The starting design is a 94-residue minibinder against a carboxymuconolactone decarboxylase family protein.

Starting design: PDFEVLKKAVERIAANPDNDADKLAKTITEEDKAALRGLGLSTSEQTAKDLAELVKLASSLGGEPASIDTMLAMEEGNPNGITEMLNIYKKLYQ

Target: MNRMTPVTVDSADPVATPILEGFKTQYGMIPNFFAALGVDGASLSAYLNFAKALEENDLLTERLREMIALAVANANGCHYCVSGHTFSGKKAGLSPEDCIAAQCGKAEDAREQAALTLALRLIEARGHLEDAELAGAREAGLSEPQIVQICAWTGLNAFSNWINNLARPKIDFPKVPLQP

Modelled complex:
Amino acid sequence: MNRMTPVTVDSADPVATPILEGFKTQYGMIPNFFAALGVDGASLSAYLNFAKALEENDLLTERLREMIALAVANANGCHYCVSGHTFSGKKAGLSPEDCIAAQCGKAEDAREQAALTLALRLIEARGHLEDAELAGAREAGLSEPQIVQICAWTGLNAFSNWINNLARPKIDFPKVPLQP
Amino acid sequence: PDFEVLKKAVERIAANPDNDADKLAKTITEEDKAALRGLGLSTSEQTAKDLAELVKLASSLGGEPASIDTMLAMEEGNPNGITEMLNIYKKLYQ
């Protein structure tokens, strides 16, 4: 149930129009998240550019980025986001078990576990982590640039979670339940 | 890619949720297979069965059935994409 009118190519502002046309060309339709966010072309452009910039280096693997996305989405109660990131997580090599574990903030690899713990604590504490928590992230093998990028991805995912929770677009993926 | 062909194939399967996957796989036309080949996806008999099962599963989960055709486009270049999607969603609900 949409709480806001989704944008179409015909209704979009000049910034969003070429972006939305690109999605139609590539996918045959505009994914509902982008139709919700693209109501403001500046916001849609900023989101895509932010994600693109963070993906340009090898500080975090695609696998870990998707694990963070699933954990943050589950913590923020976003059904759309867990559903979409299960699909993109599969494309990044996550098994179904990996996806469920990531939604619960769990990973078998110690470095990945520290990344998920950091992301979820950033949300819960609104960035006010204790000194011991930051030291724990370093001891698990996260570099300071990686810690900054985990924070950036956490914020970017929270932003997309908030847009989807606000607008409540129809879920255009097979629906994945939130984990308790 | 021929998005309307794929959309109609998914809608055809989704409209008949009580039919088994083997029966639904037989509704996959040569035109449908050409569209799948255009995306670099497998067109084997097993892949047709997997697509039918995937669409049935997605429909039972409460998402948008039409989203499968979009996800097929997102799997361009991955011959095993349909089977991989089926496997992940089956395990998530088992």

The binder rests mainly on its fifth and sixth helices. Helix 5 lies across the target's Tyr27, Met29, Phe87 and the loop around Phe173, while helix 6 reaches from the target's Phe87 and Lys90 to Pro96 and Ile100. Every structure and every shift in binding here comes from computation, not measurement. Each step mutates the template, meaning the best design so far.

The binder's Met74 touches target Tyr27, Phe87 and, through a backbone hydrogen bond, Lys91; the binder's own Lys91 rests on target Pro96. Is p.Met74Gly with p.Lys91Val an upgrade?

No, it is a large predicted downgrade, with no reliable pose. Glycine removes a hydrophobic side chain and may loosen the helix, though either mutation could be responsible.

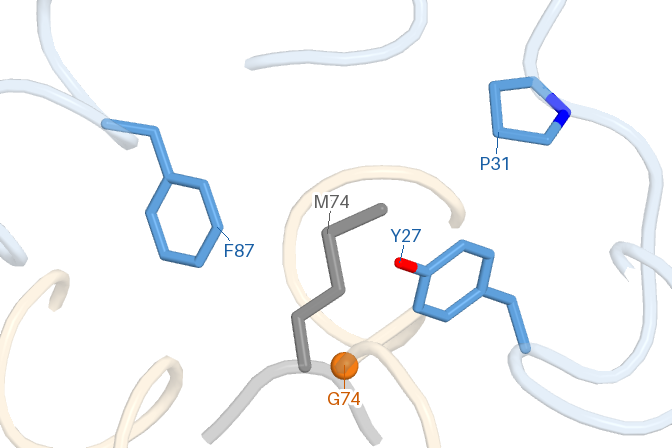
The mutation p.Met74Gly is overlaid on the template's pose, with the old side chain gray, the new residue orange, and target Tyr27, Pro31 and Phe87 blue. Only one of the repeated predictions is pictured each time, with dashes for its possible hydrogen bonds; some don't hold up in repeat predictions, and the text doesn't count them.

Binder Asn87 only grazes target Pro96, where binder Lys91 packs. Is the variant with p.Asn87Ser and p.Lys91Ala a stronger binder than the template?

No, it is predicted to be far weaker, and its placement is uncertain. Shorter side chains may leave that proline uncovered.

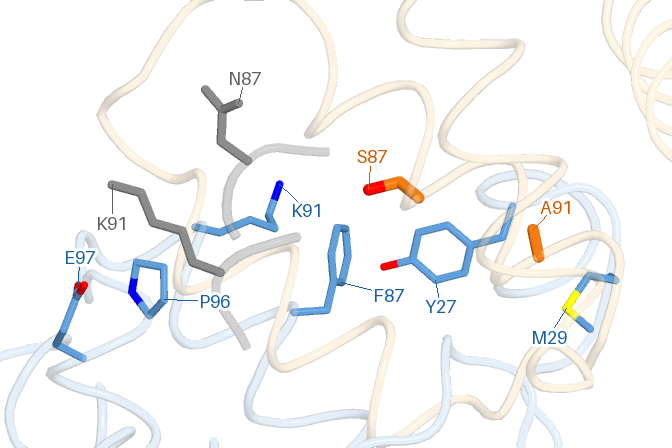
The mutations p.Lys91Ala and p.Asn87Ser are overlaid on the template's pose with target Tyr27, Met29, Phe87, Lys91, Pro96 and Glu97.

Binder Phe3 lies against target Tyr27 and Gly28, and binder Met71 against target Phe87, Phe173 and Pro174. Does p.Phe3Ile with p.Met71Ile compromise binding?

Yes, predicted binding is severely compromised. No dependable pose emerges, but the shorter, branched isoleucines may fit these surfaces poorly.

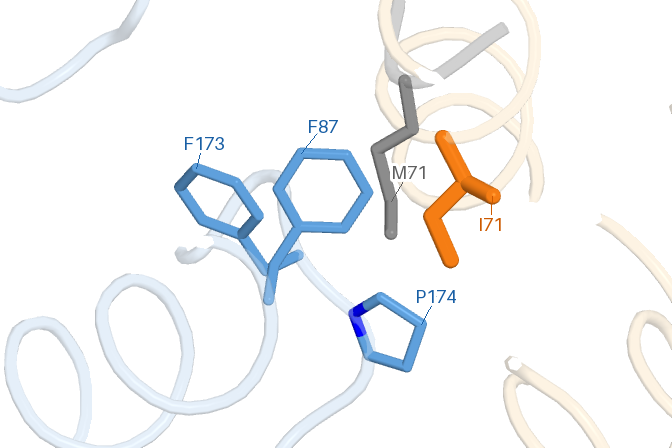
The mutation p.Met71Ile appears with target Phe87, Phe173 and Pro174.

Binder Glu75 and Glu84 both form salt bridges with target Lys90, and Glu75 also touches target Phe87 and Lys91. How would affinity compare with only p.Glu75Val and p.Glu84Asp added?

Modelled affinity is much lower than the template's, and the pose is unresolved. Valine removes one charge and aspartate shortens the reach of the other, probably loosening the hold on that pair's shared lysine.

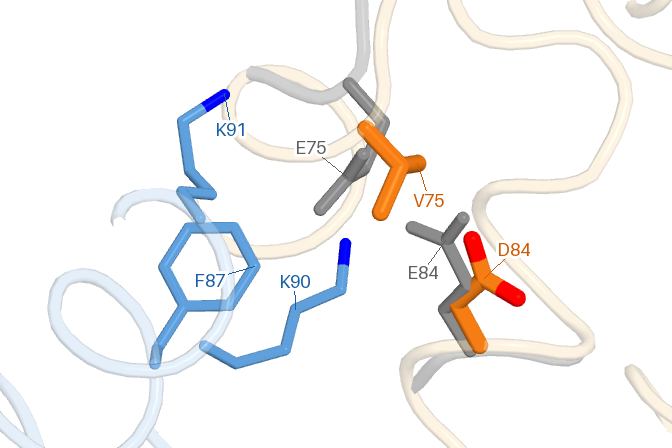
The mutations p.Glu75Val and p.Glu84Asp are overlaid on the template's pose beside target Phe87, Lys90 and Lys91.

Binder Glu64, in a loop, touches target Lys170, while binder Met74 spans target Tyr27 and Phe87. Is p.Glu64Asp with p.Met74Ser an upgrade?

No, the prediction is a steep downgrade, without a trustworthy pose. A small, polar serine is unlikely to replace methionine against aromatic rings, although the aspartate may contribute.

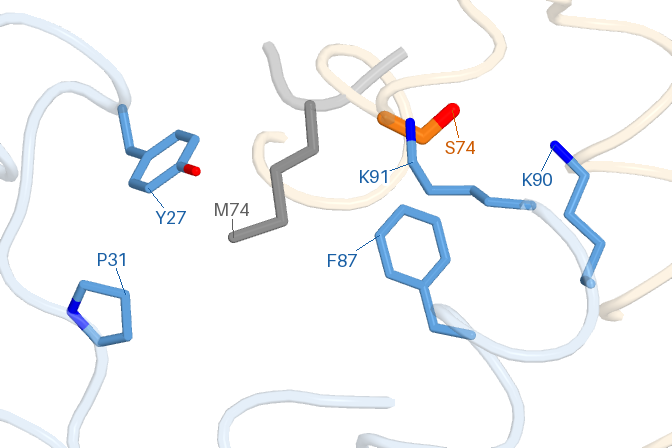
The mutation p.Met74Ser is overlaid on the template's pose with target Tyr27, Pro31, Phe87, Lys90 and Lys91.

The binder's loop residue Gly63 skims target Ile171, Phe173 and Lys175, and its Glu84 pairs with target Lys90. Do p.Gly63Trp and p.Glu84Trp make a stronger binder?

No, computed binding is much weaker, with no clear placement. The salt bridge from position 84 becomes impossible, and the bulky rings may crowd the interface.

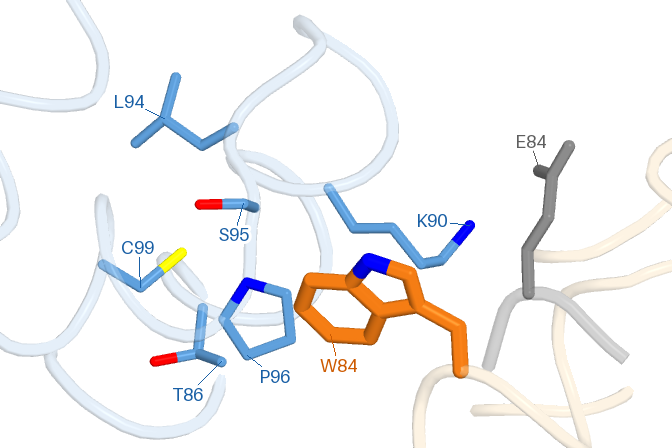
The mutation p.Glu84Trp appears with target Thr86, Lys90, Leu94, Ser95, Pro96 and Cys99.

Binder Glu75 meets target Phe87, Lys90 and Lys91, while binder Tyr89 leans on target Pro174. Does p.Glu75Tyr with p.Tyr89Glu compromise binding?

Yes, predicted binding suffers heavily, and no firm pose results. The pair plausibly removes a useful charge while putting another beside a nonpolar proline.

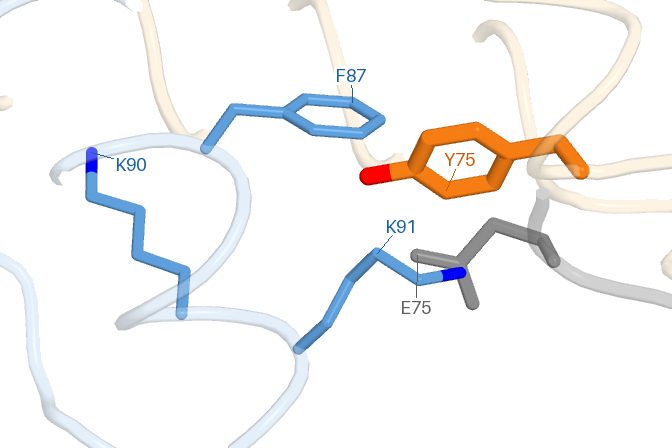
The mutation p.Glu75Tyr appears with target Phe87, Lys90 and Lys91.

Binder Thr70 touches target Met29, and further along helix 5, Glu75 pairs with target Lys90. How would a version differing only by p.Thr70Tyr and p.Glu75Asn compare?

Its expected affinity is lower. The new tyrosine reaches target Tyr27, Met29, Pro31 and Phe173, but the asparagine offers just a hydrogen bond to target Lys90, and binder Ile88 loses target Thr86. The missing salt bridge may outweigh the added packing.

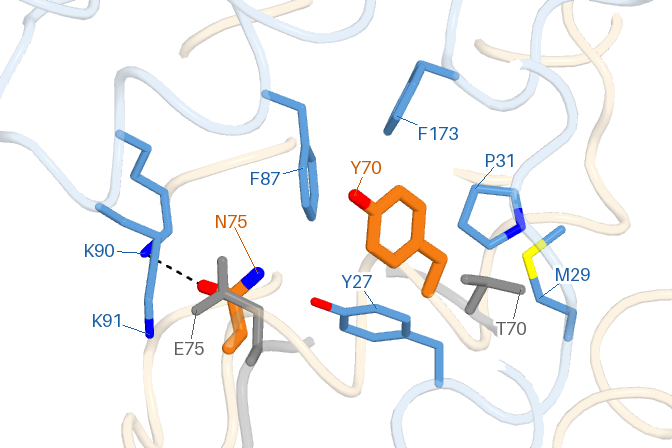
The mutations p.Thr70Tyr and p.Glu75Asn appear with target Tyr27, Met29, Pro31, Phe87, Lys90, Lys91 and Phe173.

Binder Glu64 sits against target Lys170, and binder Glu84 bridges to target Lys90. Is p.Glu64Asp with p.Glu84Lys an upgrade?

No, it is a major predicted downgrade. The pose is uncertain, but a lysine facing target Lys90 would likely turn attraction into repulsion.

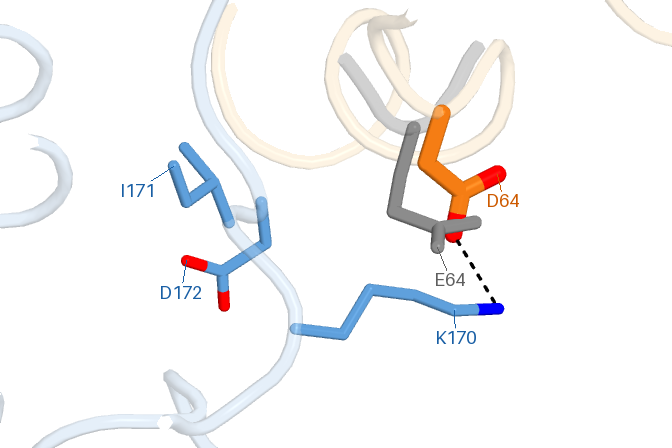
The mutation p.Glu64Asp appears with target Lys170, Ile171 and Asp172.

Binder Asp69, in helix 5, has no lasting target contact, whereas Ile88, in helix 6, meets target Thr86, Lys90 and Pro96. Do p.Asp69Val and p.Ile88Phe make a stronger binder?

Yes, predicted binding is far stronger, and this variant becomes the template. The phenylalanine keeps the isoleucine's partners and adds target Ser95, while the valine merely brushes target Tyr27. Binder Glu75 gains a salt bridge to target Lys91, though binder Ala58, Met71 and Glu75 lose some packing. The ring probably fills its site better, but the mutations are not tested separately.

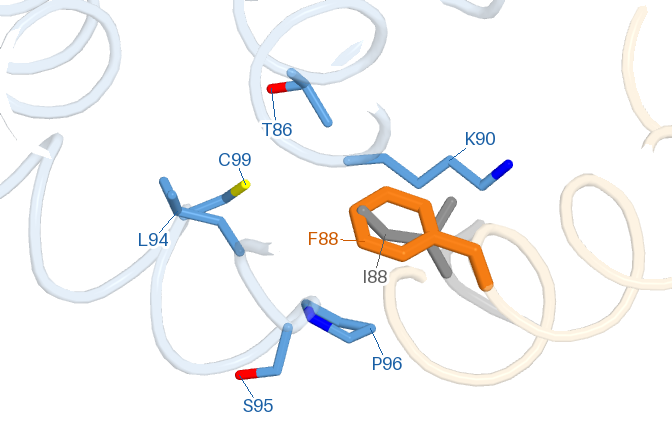
The mutation p.Ile88Phe appears with target Thr86, Lys90, Leu94, Ser95, Pro96 and Cys99.

Binder Thr70 now touches target Met29 and Tyr27, hydrogen bonding to the latter's backbone, and binder Tyr93 bonds to the backbone of target Lys175. Does p.Thr70Met with p.Tyr93Ser compromise binding?

It doesn't; it strengthens predicted binding, and both mutations join the template. The methionine contacts target Tyr27, Met29, Pro31, Asp172 and Phe173, while the serine holds nothing steadily. Binder Leu61 gains target Pro174 and a backbone hydrogen bond with target Lys175, and binder Met74 gains target Phe173, although the salt bridge to target Lys91 goes. Broader hydrophobic packing likely outweighs the losses.

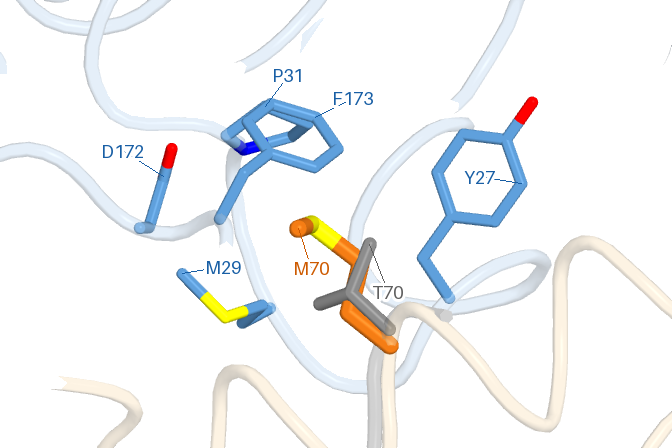
The mutation p.Thr70Met appears with target Tyr27, Met29, Pro31, Asp172 and Phe173.

Binder Met74 nestles among target Tyr27, Phe87 and Phe173, and binder Met85 also touches that Phe87. How would affinity compare after p.Met74Glu and p.Met85Lys?

Computed affinity is far lower than the template's. The binder adopts a different pose, with the glutamate pairing with target Lys175 and the lysine with target Asp172. The aromatic patch probably cannot accommodate buried charges, and the new salt bridges do not appear to compensate.

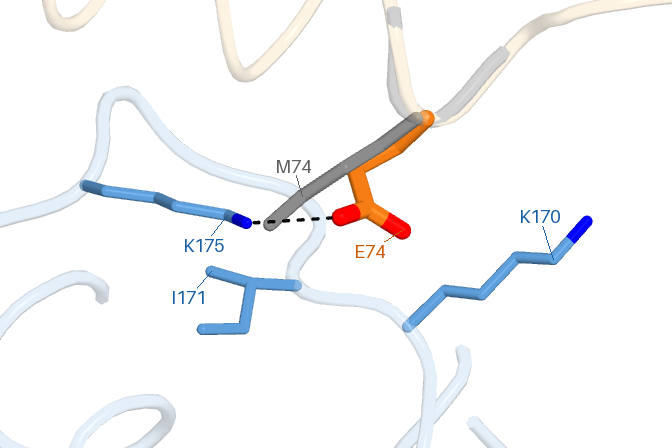
The mutation p.Met74Glu appears with target Lys170, Ile171 and Lys175, with the template overlaid on the variant's pose.

Binder Ala9, in helix 1, has no stable target contact, while binder Glu64 now forms a salt bridge with target Lys170. Is p.Ala9Leu with p.Glu64Ser an upgrade?

No, it is more of a predicted sidegrade, and the template stays. The leucine finds no partner and the serine only grazes target Lys170, suggesting that this salt bridge adds little.

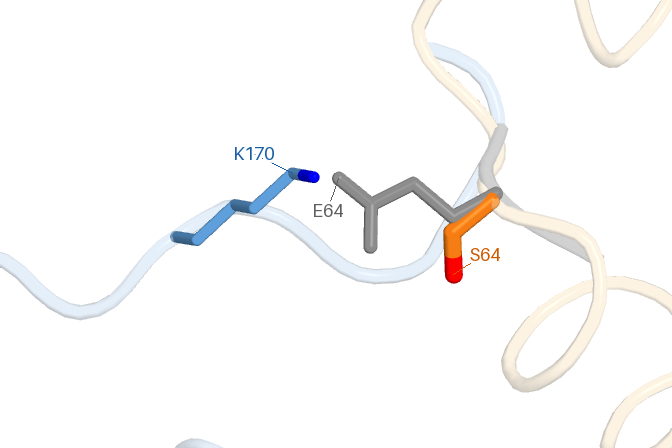
The mutation p.Glu64Ser appears with target Lys170.

Binder Phe3 covers target Gln26, Tyr27 and Gly28, and binder Met71 touches target Phe87 and Pro174. Is the variant with p.Phe3Met and p.Met71Ile a stronger binder?

No, it is modelled as weaker. The isoleucine keeps both partners, but the new methionine retains only target Gly28. Binder Leu61 loses its contacts, binder Glu75 switches from target Lys90 to Lys91, and binder Met85 gains target Lys90. Losing the ring may matter, as may shifts caused by the branched isoleucine.

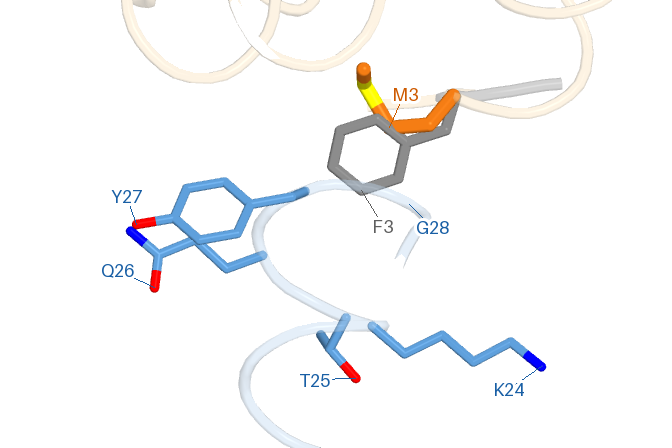
The mutation p.Phe3Met appears with target Lys24, Thr25, Gln26, Tyr27 and Gly28.

Binder Phe88 contacts target Thr86, Lys90, Ser95 and Pro96, while binder Lys91 rests on that proline and pairs with target Glu97. Does p.Phe88Ser with p.Lys91Glu compromise binding?

Yes, predicted binding is compromised. The serine touches only target Lys90, and the glutamate, still against the proline, brings a like charge near target Glu97. Lost packing and repulsion probably both contribute.

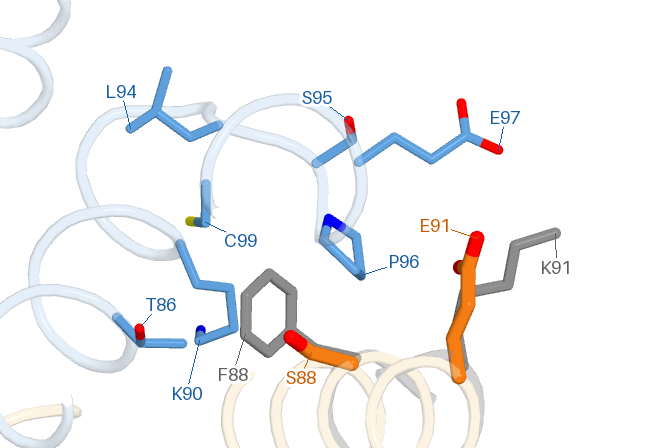
The mutations p.Phe88Ser and p.Lys91Glu appear with target Thr86, Lys90, Leu94, Ser95, Pro96, Glu97 and Cys99.

Binder Gly63 now lacks a steady partner, while binder Leu92 meets target Pro96, Ile100 and Val176. How would a version differing only by p.Gly63Val and p.Leu92Gln compare?

Its expected affinity is roughly unchanged, so the template stays. The valine gains target Phe173 and Pro174, the glutamine keeps only target Pro96, and binder Leu61 loses its backbone hydrogen bond. Gains and losses may cancel.

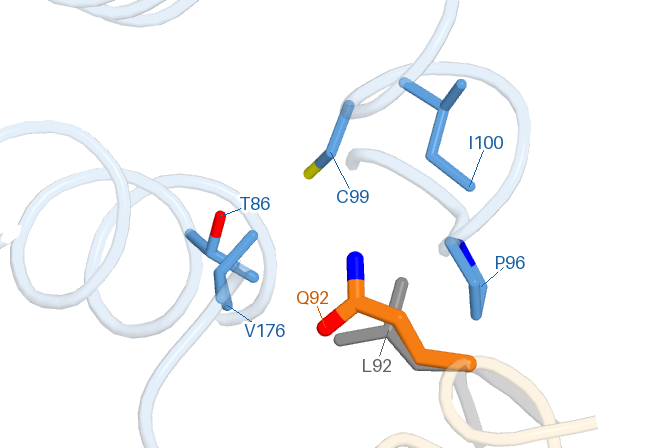
The mutation p.Leu92Gln appears with target Thr86, Pro96, Cys99, Ile100 and Val176.

The highest-ranked design in the series carries p.Asp69Val, p.Thr70Met, p.Ile88Phe and p.Tyr93Ser. It has a confidently modelled interface and is predicted to bind far better than the starting design.

Final design: PDFEVLKKAVERIAANPDNDADKLAKTITEEDKAALRGLGLSTSEQTAKDLAELVKLASSLGGEPASIVMMLAMEEGNPNGITEMLNFYKKLSQ

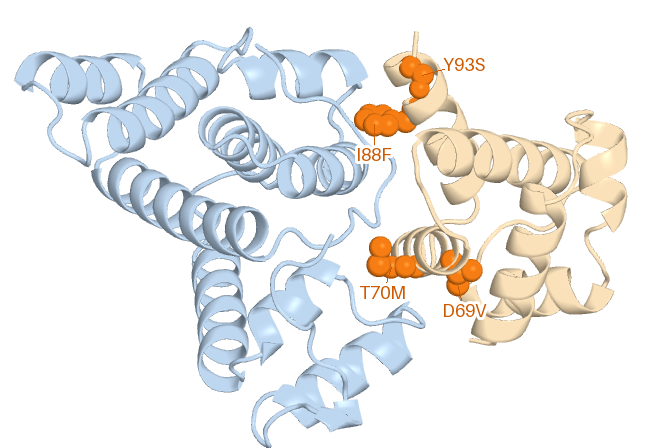
The whole final complex shows the target in pale blue and the binder in pale orange, with side chains that differ from the start as orange spheres.

What does this target want from a binder?

Because the mutations come in pairs, each position's role is an inference, but the predictions favor a hydrophobic center. Flexible methionines at binder positions 70, 71, 74 and 85 cover the target surface around Tyr27, Met29, Phe87 and Phe173. Aromatic rings suit binder position 88, between target Thr86 and Pro96, and position 3, beside target Tyr27. Around this center, the predictions favor complementary charges: binder Glu75 and Glu84 for target Lys90, and binder Lys91 for target Glu97.

Binder positions 9, 64 and 93 appear more forgiving, as do 63 and 92 when changed together to valine and glutamine. The predictions argue against shrinking binder residues 74, 88 or 91, putting charges at 74, 85 or 89, and removing or reversing the negative charges that face target Lys90.